Editing a minibinder against ribosomal protein bS6

The target was small ribosomal subunit protein bS6 from Chloroflexota.

Target sequence: MRDYELMLILHPDVDSERMTVVLDRIRRVISNSGGDIIEEENWGKKRLAFKIANQTDANYHIVSISMDPSLSAELENSLNLLDDVIRHMLVRQEEVAV

Starting binder: GESYEEALEKVAKENKEELFKKIEKKIKKVADESPEEVLKKITQVVYPFFQKYLPPEVTFSYDQVAKFAAENIAPFLPYYLKKFKKIEKSQ

A model of the two together, with the target as the first chain:
């Protein structure tokens, strides 16, 4: 079980209901090995420096995740299938020294 | 992979930590520059990275890597900047 941050760049029209769909998909994938969403932070709508998916803006959302590293490929593949997720980046976090 | 885009994504994913560190280090130096200059500098880091890890049968151009960076790396600049500032404070 490892800590990750998942940076989600979402369609600018995503609202709370569509966000819930995205988060539920993430939870379904990572819960298979006892993972869960620990924290989330919405950075709001930001202008894209370069257009992607024909959008000039996007909703930026960060999700802190605990999951088994073996699920990272499945999680990213599942996110690739969601139309509201324009881009994602899954970043393993460094552990705080214990 | 079948397309250069898929091959670039696979190599980036397989070498994510190394690529992330190289990009983060470059962004730290150019954080106040225009988006166009930041993208140019990112591409300069990423292009030789892909030359190193992609098999020779996968053909790609500098412009294709620049497009990949603009669409797949540059959108994450806000995240890199936040992460870079946290690292700076801890040092």
């Amino acid at each position: 079980m490892r800590d990750y941050e998942l940076m989600l760049i979402l369609h600018p029209d995503v609202d709370s209901e569509r966000m819930t769909v995205v988060l539920d998909r993430i939870r379904r994938v990572i819960s298979n090995s006892g993972g869960d969403i620990i924290e989330e932070e919405n950075w709001g709508k930001k202008r894209l420096a370069f257009k992607i998916a024909n959008q000039t803006d996007a909703n930026y959302h960060i999700v802190s995740i605990s999951m088994d590293p073996s699920l990272s490929a499945e999680l990213e593949n599942s996110l690739n299938l969601l139309d509201d997720v324009i881009r994602h980046m899954l970043v393993r976090q460094e552990e705080v020294a214990v | 992979g079948e397309s250069y885009e898929e091959a670039l994504e696979k190599v980036a994913k397989e070498n994510k930590e190394e690529l992330f560190k190289k990009i983060e280090k470059k962004i730290k130096k150019v954080a106040d520059e225009s988006p166009e200059e930041v993208l140019k500098k990112i591409t300069q880091v990423v292009y030789p990275f892909f030359q190193k890890y992609l098999p020779p049968e996968v053909t790609f151009s500098y412009d294709q890597v620049a497009k990949f960076a603009a669409e797949n790396i540059a959108p994450f600049l806000p995240y890199y900047l936040k992460k870079f500032k946290k690292i700076e404070k801890s040092q």

All structures and binding effects described here were computed, and none was measured.

The first mutant was E71->Y, in the binder's third helix. The glutamate had rested against target I52, with a backbone hydrogen bond to target R87. Predicted binding dropped. Tyrosine only grazed R87, and binder P35, A74 and Y79 also lost contacts, so the ring probably unsettled the surrounding fit.

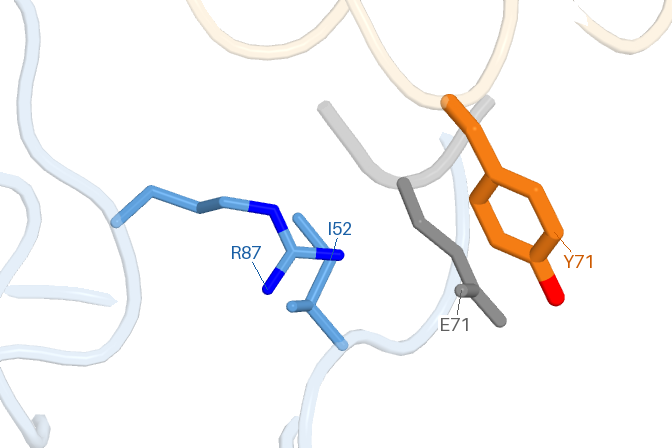
E71->Y beside target I52 and R87, with the old side chain gray, the new one orange and target residues blue. These views use one predicted model apiece and draw its polar contacts as dashes; the discussion ignores those that don't recur across predictions.

Next door, A70->F replaced an alanine lying against target F50. Judged against the running best, it conferred diminished binding in the model. The phenylalanine still met F50, but binder L39 no longer did, and E71 and Y79 lost some packing. The rigid ring may have crowded its neighbors.

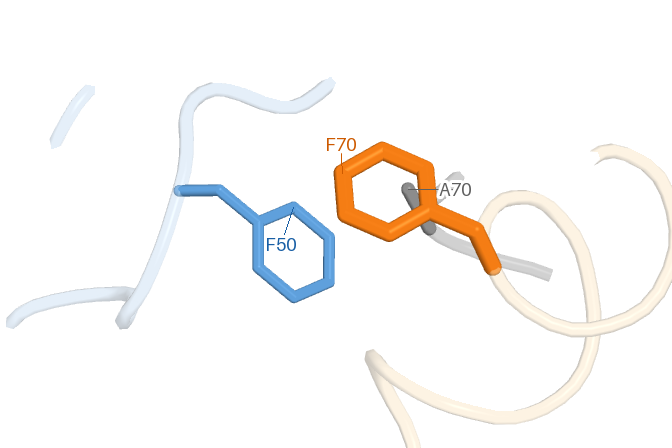
A70->F with target F50.

In the fourth helix, K83->R changed a lysine that hydrogen-bonded to target Q93. The edit appeared beneficial to predicted binding and was kept. The arginine only brushed target E5 and V91, so the contacts do not explain the gain.

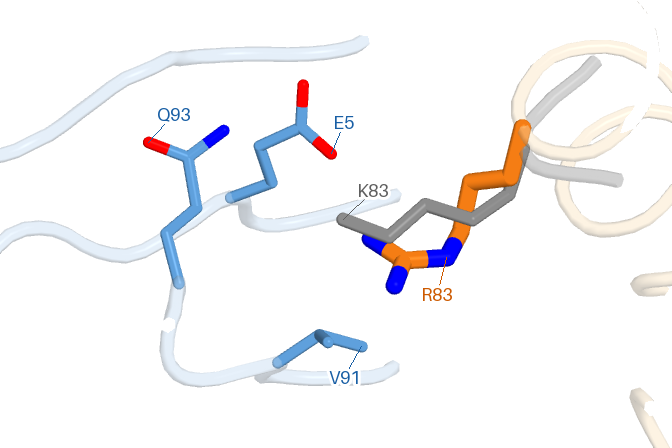
K83->R with target E5, V91 and Q93.

N72->Q lengthened a third-helix side chain that hydrogen-bonded to target R87. Following the edit, the modelled complex was less stable. Glutamine hardly reached R87, suggesting that the extra methylene put the amide out of position.

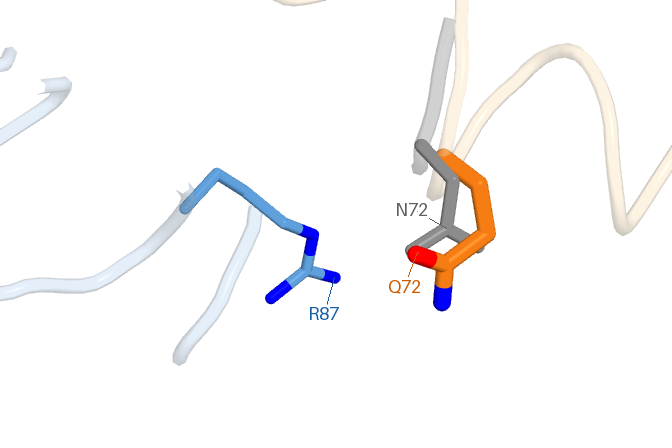
N72->Q with target R87.

One mutant paired R83->K with K89->E, both in the fourth helix. R83 had skimmed target E5 and V91, while binder K89 had no lasting contact. The predicted bond with the target was weaker than in the running best. K83 formed a salt bridge with E5, and E89 stayed clear of the target. The decline fitted the earlier preference for arginine, though the charge reversal could have contributed.

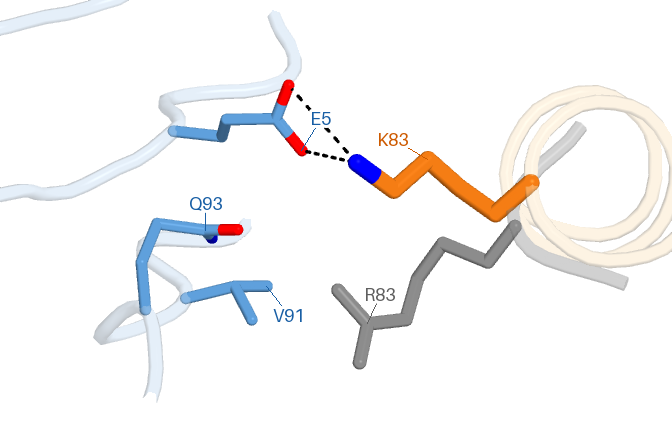
R83->K with target E5, V91 and Q93.

P78->K replaced a proline early in the fourth helix, seated against target W43 and Y60. Computationally, this binder bound very unfavorably compared with the running best. Lysine found no stable contact, and binder Y79 and K82 lost packing. The compact proline ring probably both fitted the aromatic surface and set up the helix.

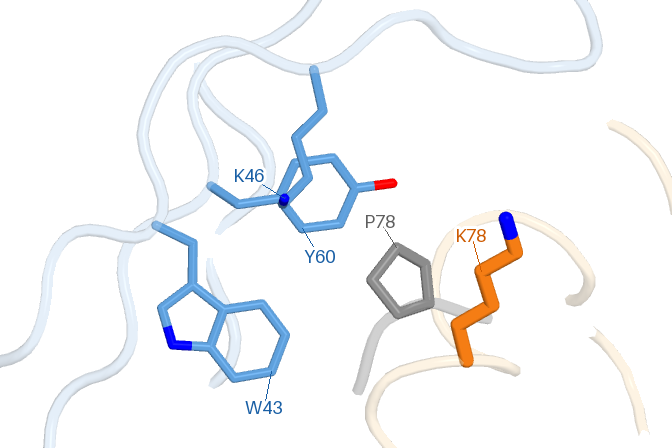
P78->K with target W43, K46 and Y60.

K82->R and R83->F came together. K82 had formed a salt bridge with target E41 and leaned on W43, while R83 lightly touched target E5 and V91. Given both edits, predicted binding fell steeply. R82 merely grazed E5, and F83 held no steady contact. This stretch of helix had apparently lost its grip, though neither edit could be blamed alone.

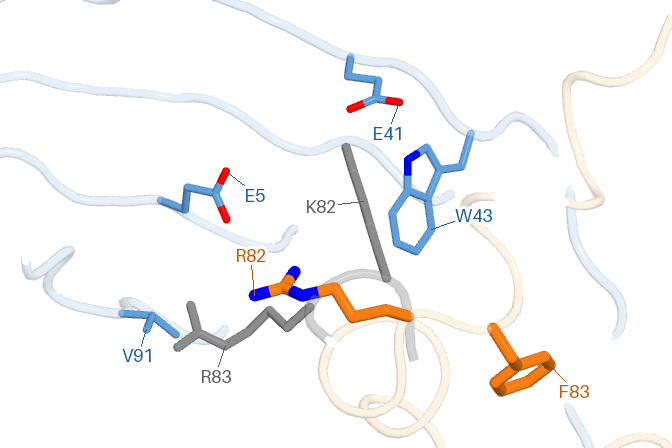
K82->R and R83->F with target E5, E41, W43 and V91.

Y79->E changed a fourth-helix tyrosine that hydrogen-bonded to target E5 and lay across E5, M7, W43, I62, M89 and V91 on the target's strands. Against the running best, it conferred greatly diminished binding in the model. Glutamate touched only target W43 and Y60, and binder Y80 came off target M89. A new salt bridge from R83 to target E41 did not compensate. A negative charge was probably ill suited to a greasy patch bordered by E5.

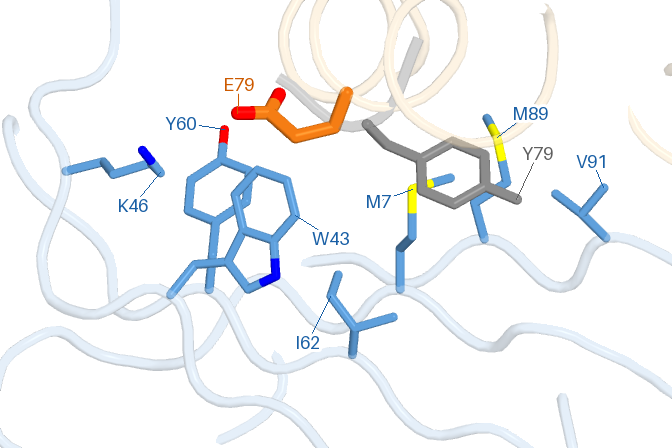
Y79->E with target M7, W43, K46, Y60, I62, M89 and V91.

K82->W replaced the lysine that paired with target E41 and leaned on W43. It appeared beneficial to computed binding and joined R83 in the running best. Tryptophan gave up the salt bridge but packed against target E5, W43 and I62. Covering that surface with a broad ring was likely worth more than the ion pair.

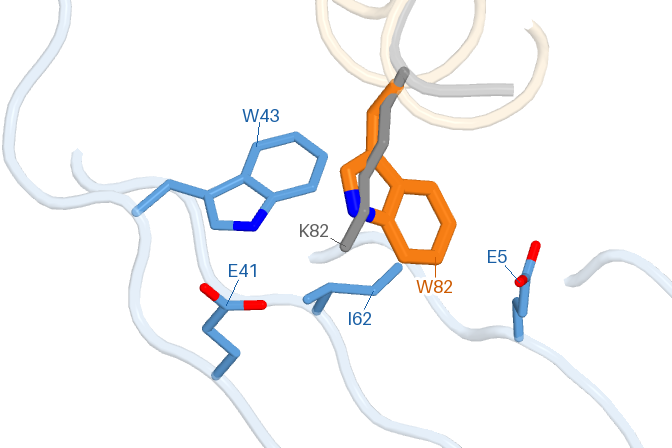
K82->W with target E5, E41, W43 and I62.

F76->I lay in the loop before the fourth helix, where phenylalanine nestled among target M7, I9, R87, H88 and M89. Following the edit, the predicted complex was far less stable. No reliable binding arrangement emerged, so new contacts could not be read. The shorter, branched side chain presumably failed to fill an anchoring site.

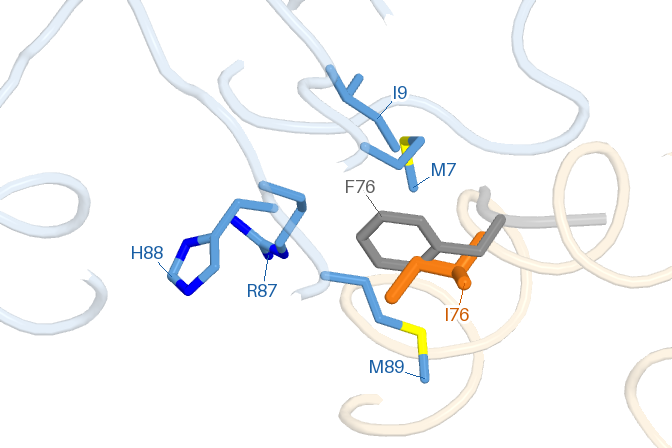
F76->I with target M7, I9, R87, H88 and M89.

In the first helix, K13->Q changed a lysine that scarcely touched target N77. The modelled bond was about as strong as in the running best, which stayed unchanged. Glutamine gained a hydrogen bond to target E76, while binder K16 lost one to the backbone of target L90. The two may have cancelled.

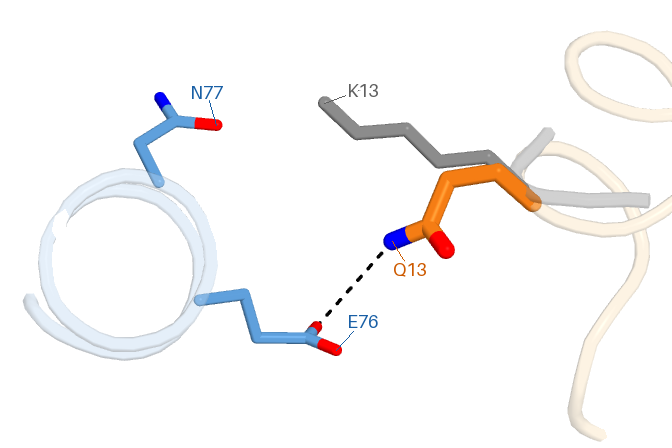
K13->Q with target E76 and N77.

Y79->W enlarged the ring that hydrogen-bonded to target E5 and covered M7, I62, M89 and V91. Computationally, this mutant bound much less favorably than the running best. Tryptophan kept that packing and added target W43, but lost the hydrogen bond. Binder F20 and E71 lost packing, and the salt bridge to target E76 passed from K16 to K13. The site seemed to need tyrosine's hydroxyl and size, with extra bulk shifting the binder.

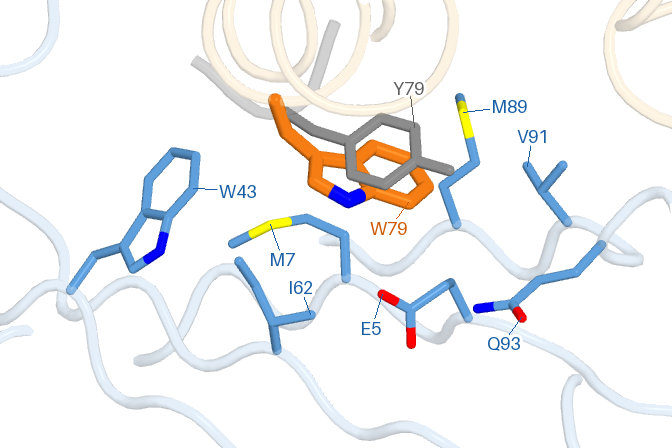
Y79->W with target E5, M7, W43, I62, M89, V91 and Q93.

P78->V replaced the proline, then lying against target W43, K46 and Y60. Given this edit, predicted binding dropped sharply. Valine kept W43 and Y60 but not K46. Binder K13 and K16 rearranged their contacts, and F20 and E71 again lost packing. With lysine also faring badly, proline's shape and backbone constraint probably mattered beyond simple hydrophobicity.

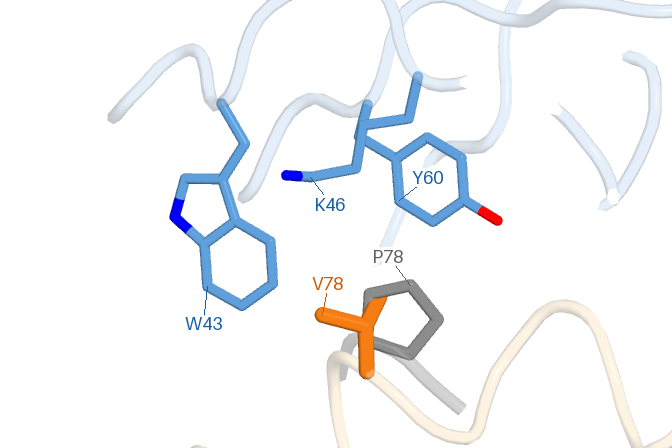
P78->V with target W43, K46 and Y60.

F20->M changed a first-helix phenylalanine resting on target M89 and V91. Judged against the running best, it conferred diminished predicted binding. Methionine retained only V91, likely because a slim, flexible chain covered less than the ring.

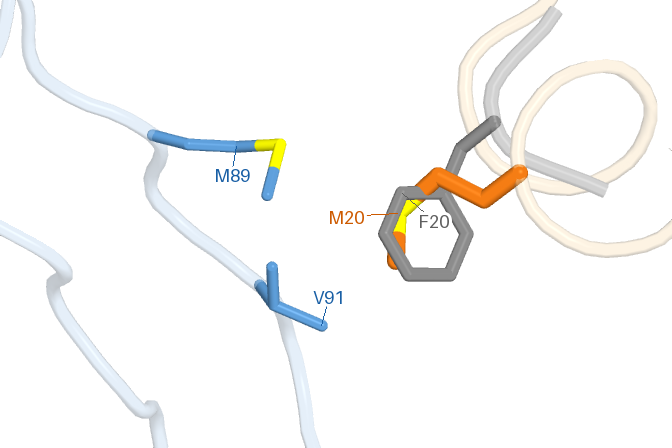
F20->M with target M89 and V91.

Y79->I removed the tyrosine's ring and hydroxyl from their site by target E5, M7, I62, M89 and V91. It appeared highly detrimental to modelled binding. Isoleucine met target M7, W43, Y60 and I62 but missed E5, M89 and V91, and binder F20 and W82 lost contacts too. It was apparently too short to span the patch and, like glutamate and tryptophan, made no hydrogen bond to E5.

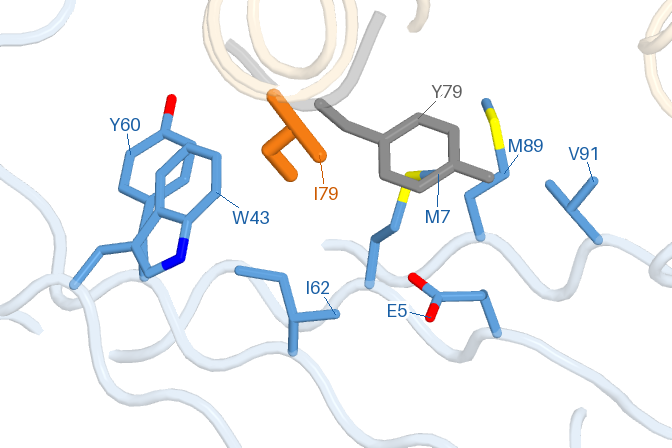
Y79->I with target E5, M7, W43, Y60, I62, M89 and V91.

F20->P was another replacement of the ring on target M89 and V91. Following it, the computed complex was much less stable. Proline made no persistent contact, and binder K16 lost its hydrogen bond to the backbone of target L90. Besides lacking reach, proline may have distorted the first helix.

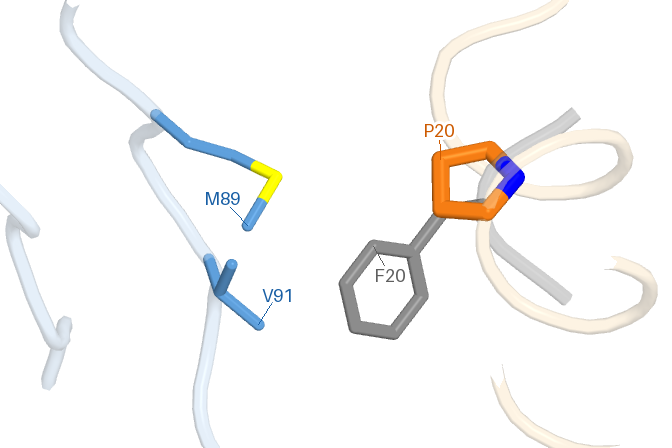
F20->P with target M89 and V91.

P75->L changed a loop proline that sat against target I52 and made a backbone hydrogen bond to target Y60. The predicted bond with the target was far weaker than in the running best. Leucine kept both interactions and also reached target I9, L48 and R87, while binder R83 lost a hydrogen bond it had by then made to target Q93. These contacts hardly explain so large a loss. Perhaps proline had stiffened the loop carrying F76.

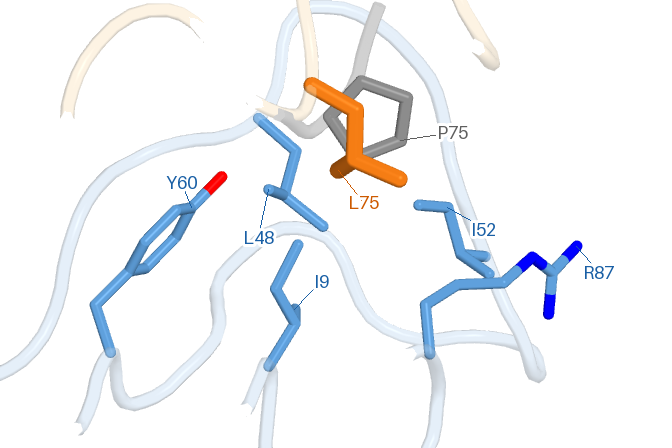
P75->L with target I9, L48, I52, Y60 and R87.

F20->L put a branched hydrophobe in place of the ring on target M89 and V91. Computationally, it bound very unfavorably compared with the running best. Leucine did not stay in contact with the target. Reach seemed to matter, since the longer methionine had held V91 and suffered less.

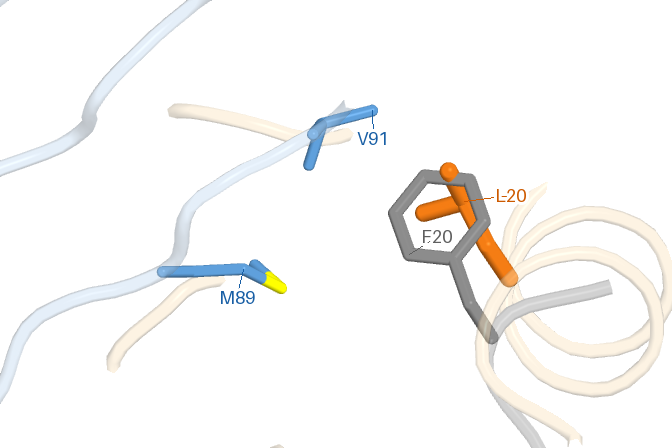
F20->L with target M89 and V91.

A70->R and A74->E together replaced alanines in the third helix and the following loop, both against target F50. Given the pair, predicted binding rose, and both edits were kept. Both new side chains still packed on F50. Their flexible stems may have covered it without the crowding suspected for phenylalanine at 70, and their opposite charges may have steadied each other. Neither was tried alone, so the credit could not be divided.

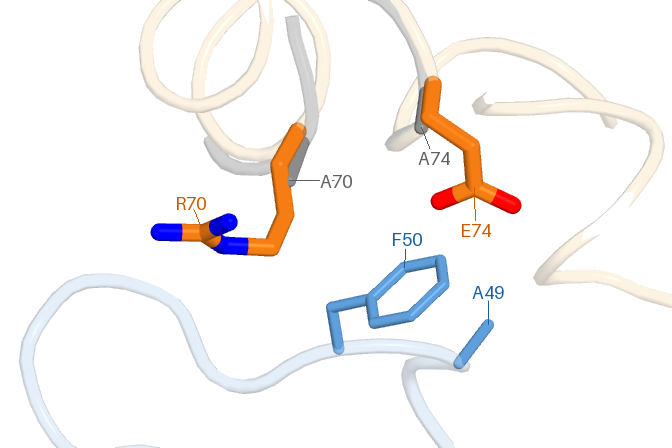
A70->R and A74->E with target A49 and F50.

That mutant was the best overall, carrying A70->R, A74->E, K82->W and K83->R. It was predicted to bind far better than the start, with a confidently modelled interface in which binder R83 and K86 both formed salt bridges to target E5.

Final binder: GESYEEALEKVAKENKEELFKKIEKKIKKVADESPEEVLKKITQVVYPFFQKYLPPEVTFSYDQVAKFARENIEPFLPYYLWRFKKIEKSQ

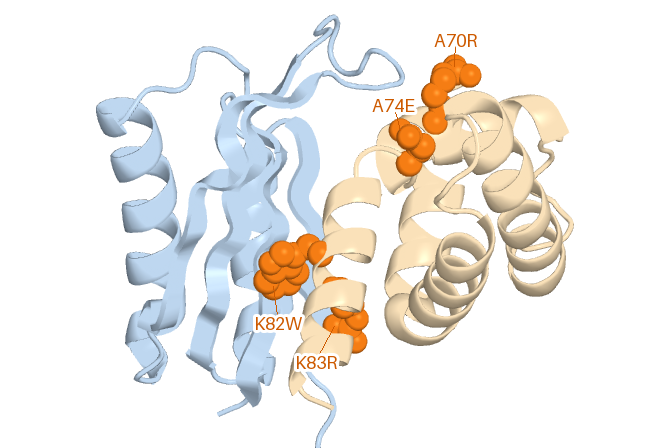
The final complex, with the target pale blue, the binder pale orange and side chains that differ from the start as orange spheres.

For this target, the predictions favored aromatic binder residues of particular shapes across the exposed strands: F76 among target M7, I9, R87, H88 and M89, Y79 spanning the hydrophobic patch while hydrogen-bonding to target E5, F20 on target M89 and V91, and W82 against target W43 and I62. They favored prolines at binder positions 75 and 78, probably for backbone shape as well as packing. Around that core, they preferred E71 and N72 by target R87, arginine at 83 near target E5, and the R70 and E74 pair on target F50.

The predictions disfavored aliphatic replacements for F20, F76 or Y79, an acid or a larger ring at 79, and the rings tried at 70 and 71. Extra contacts alone were a poor guide, since tryptophan at 79 and leucine at 75 each touched more of the target yet were predicted to bind far worse.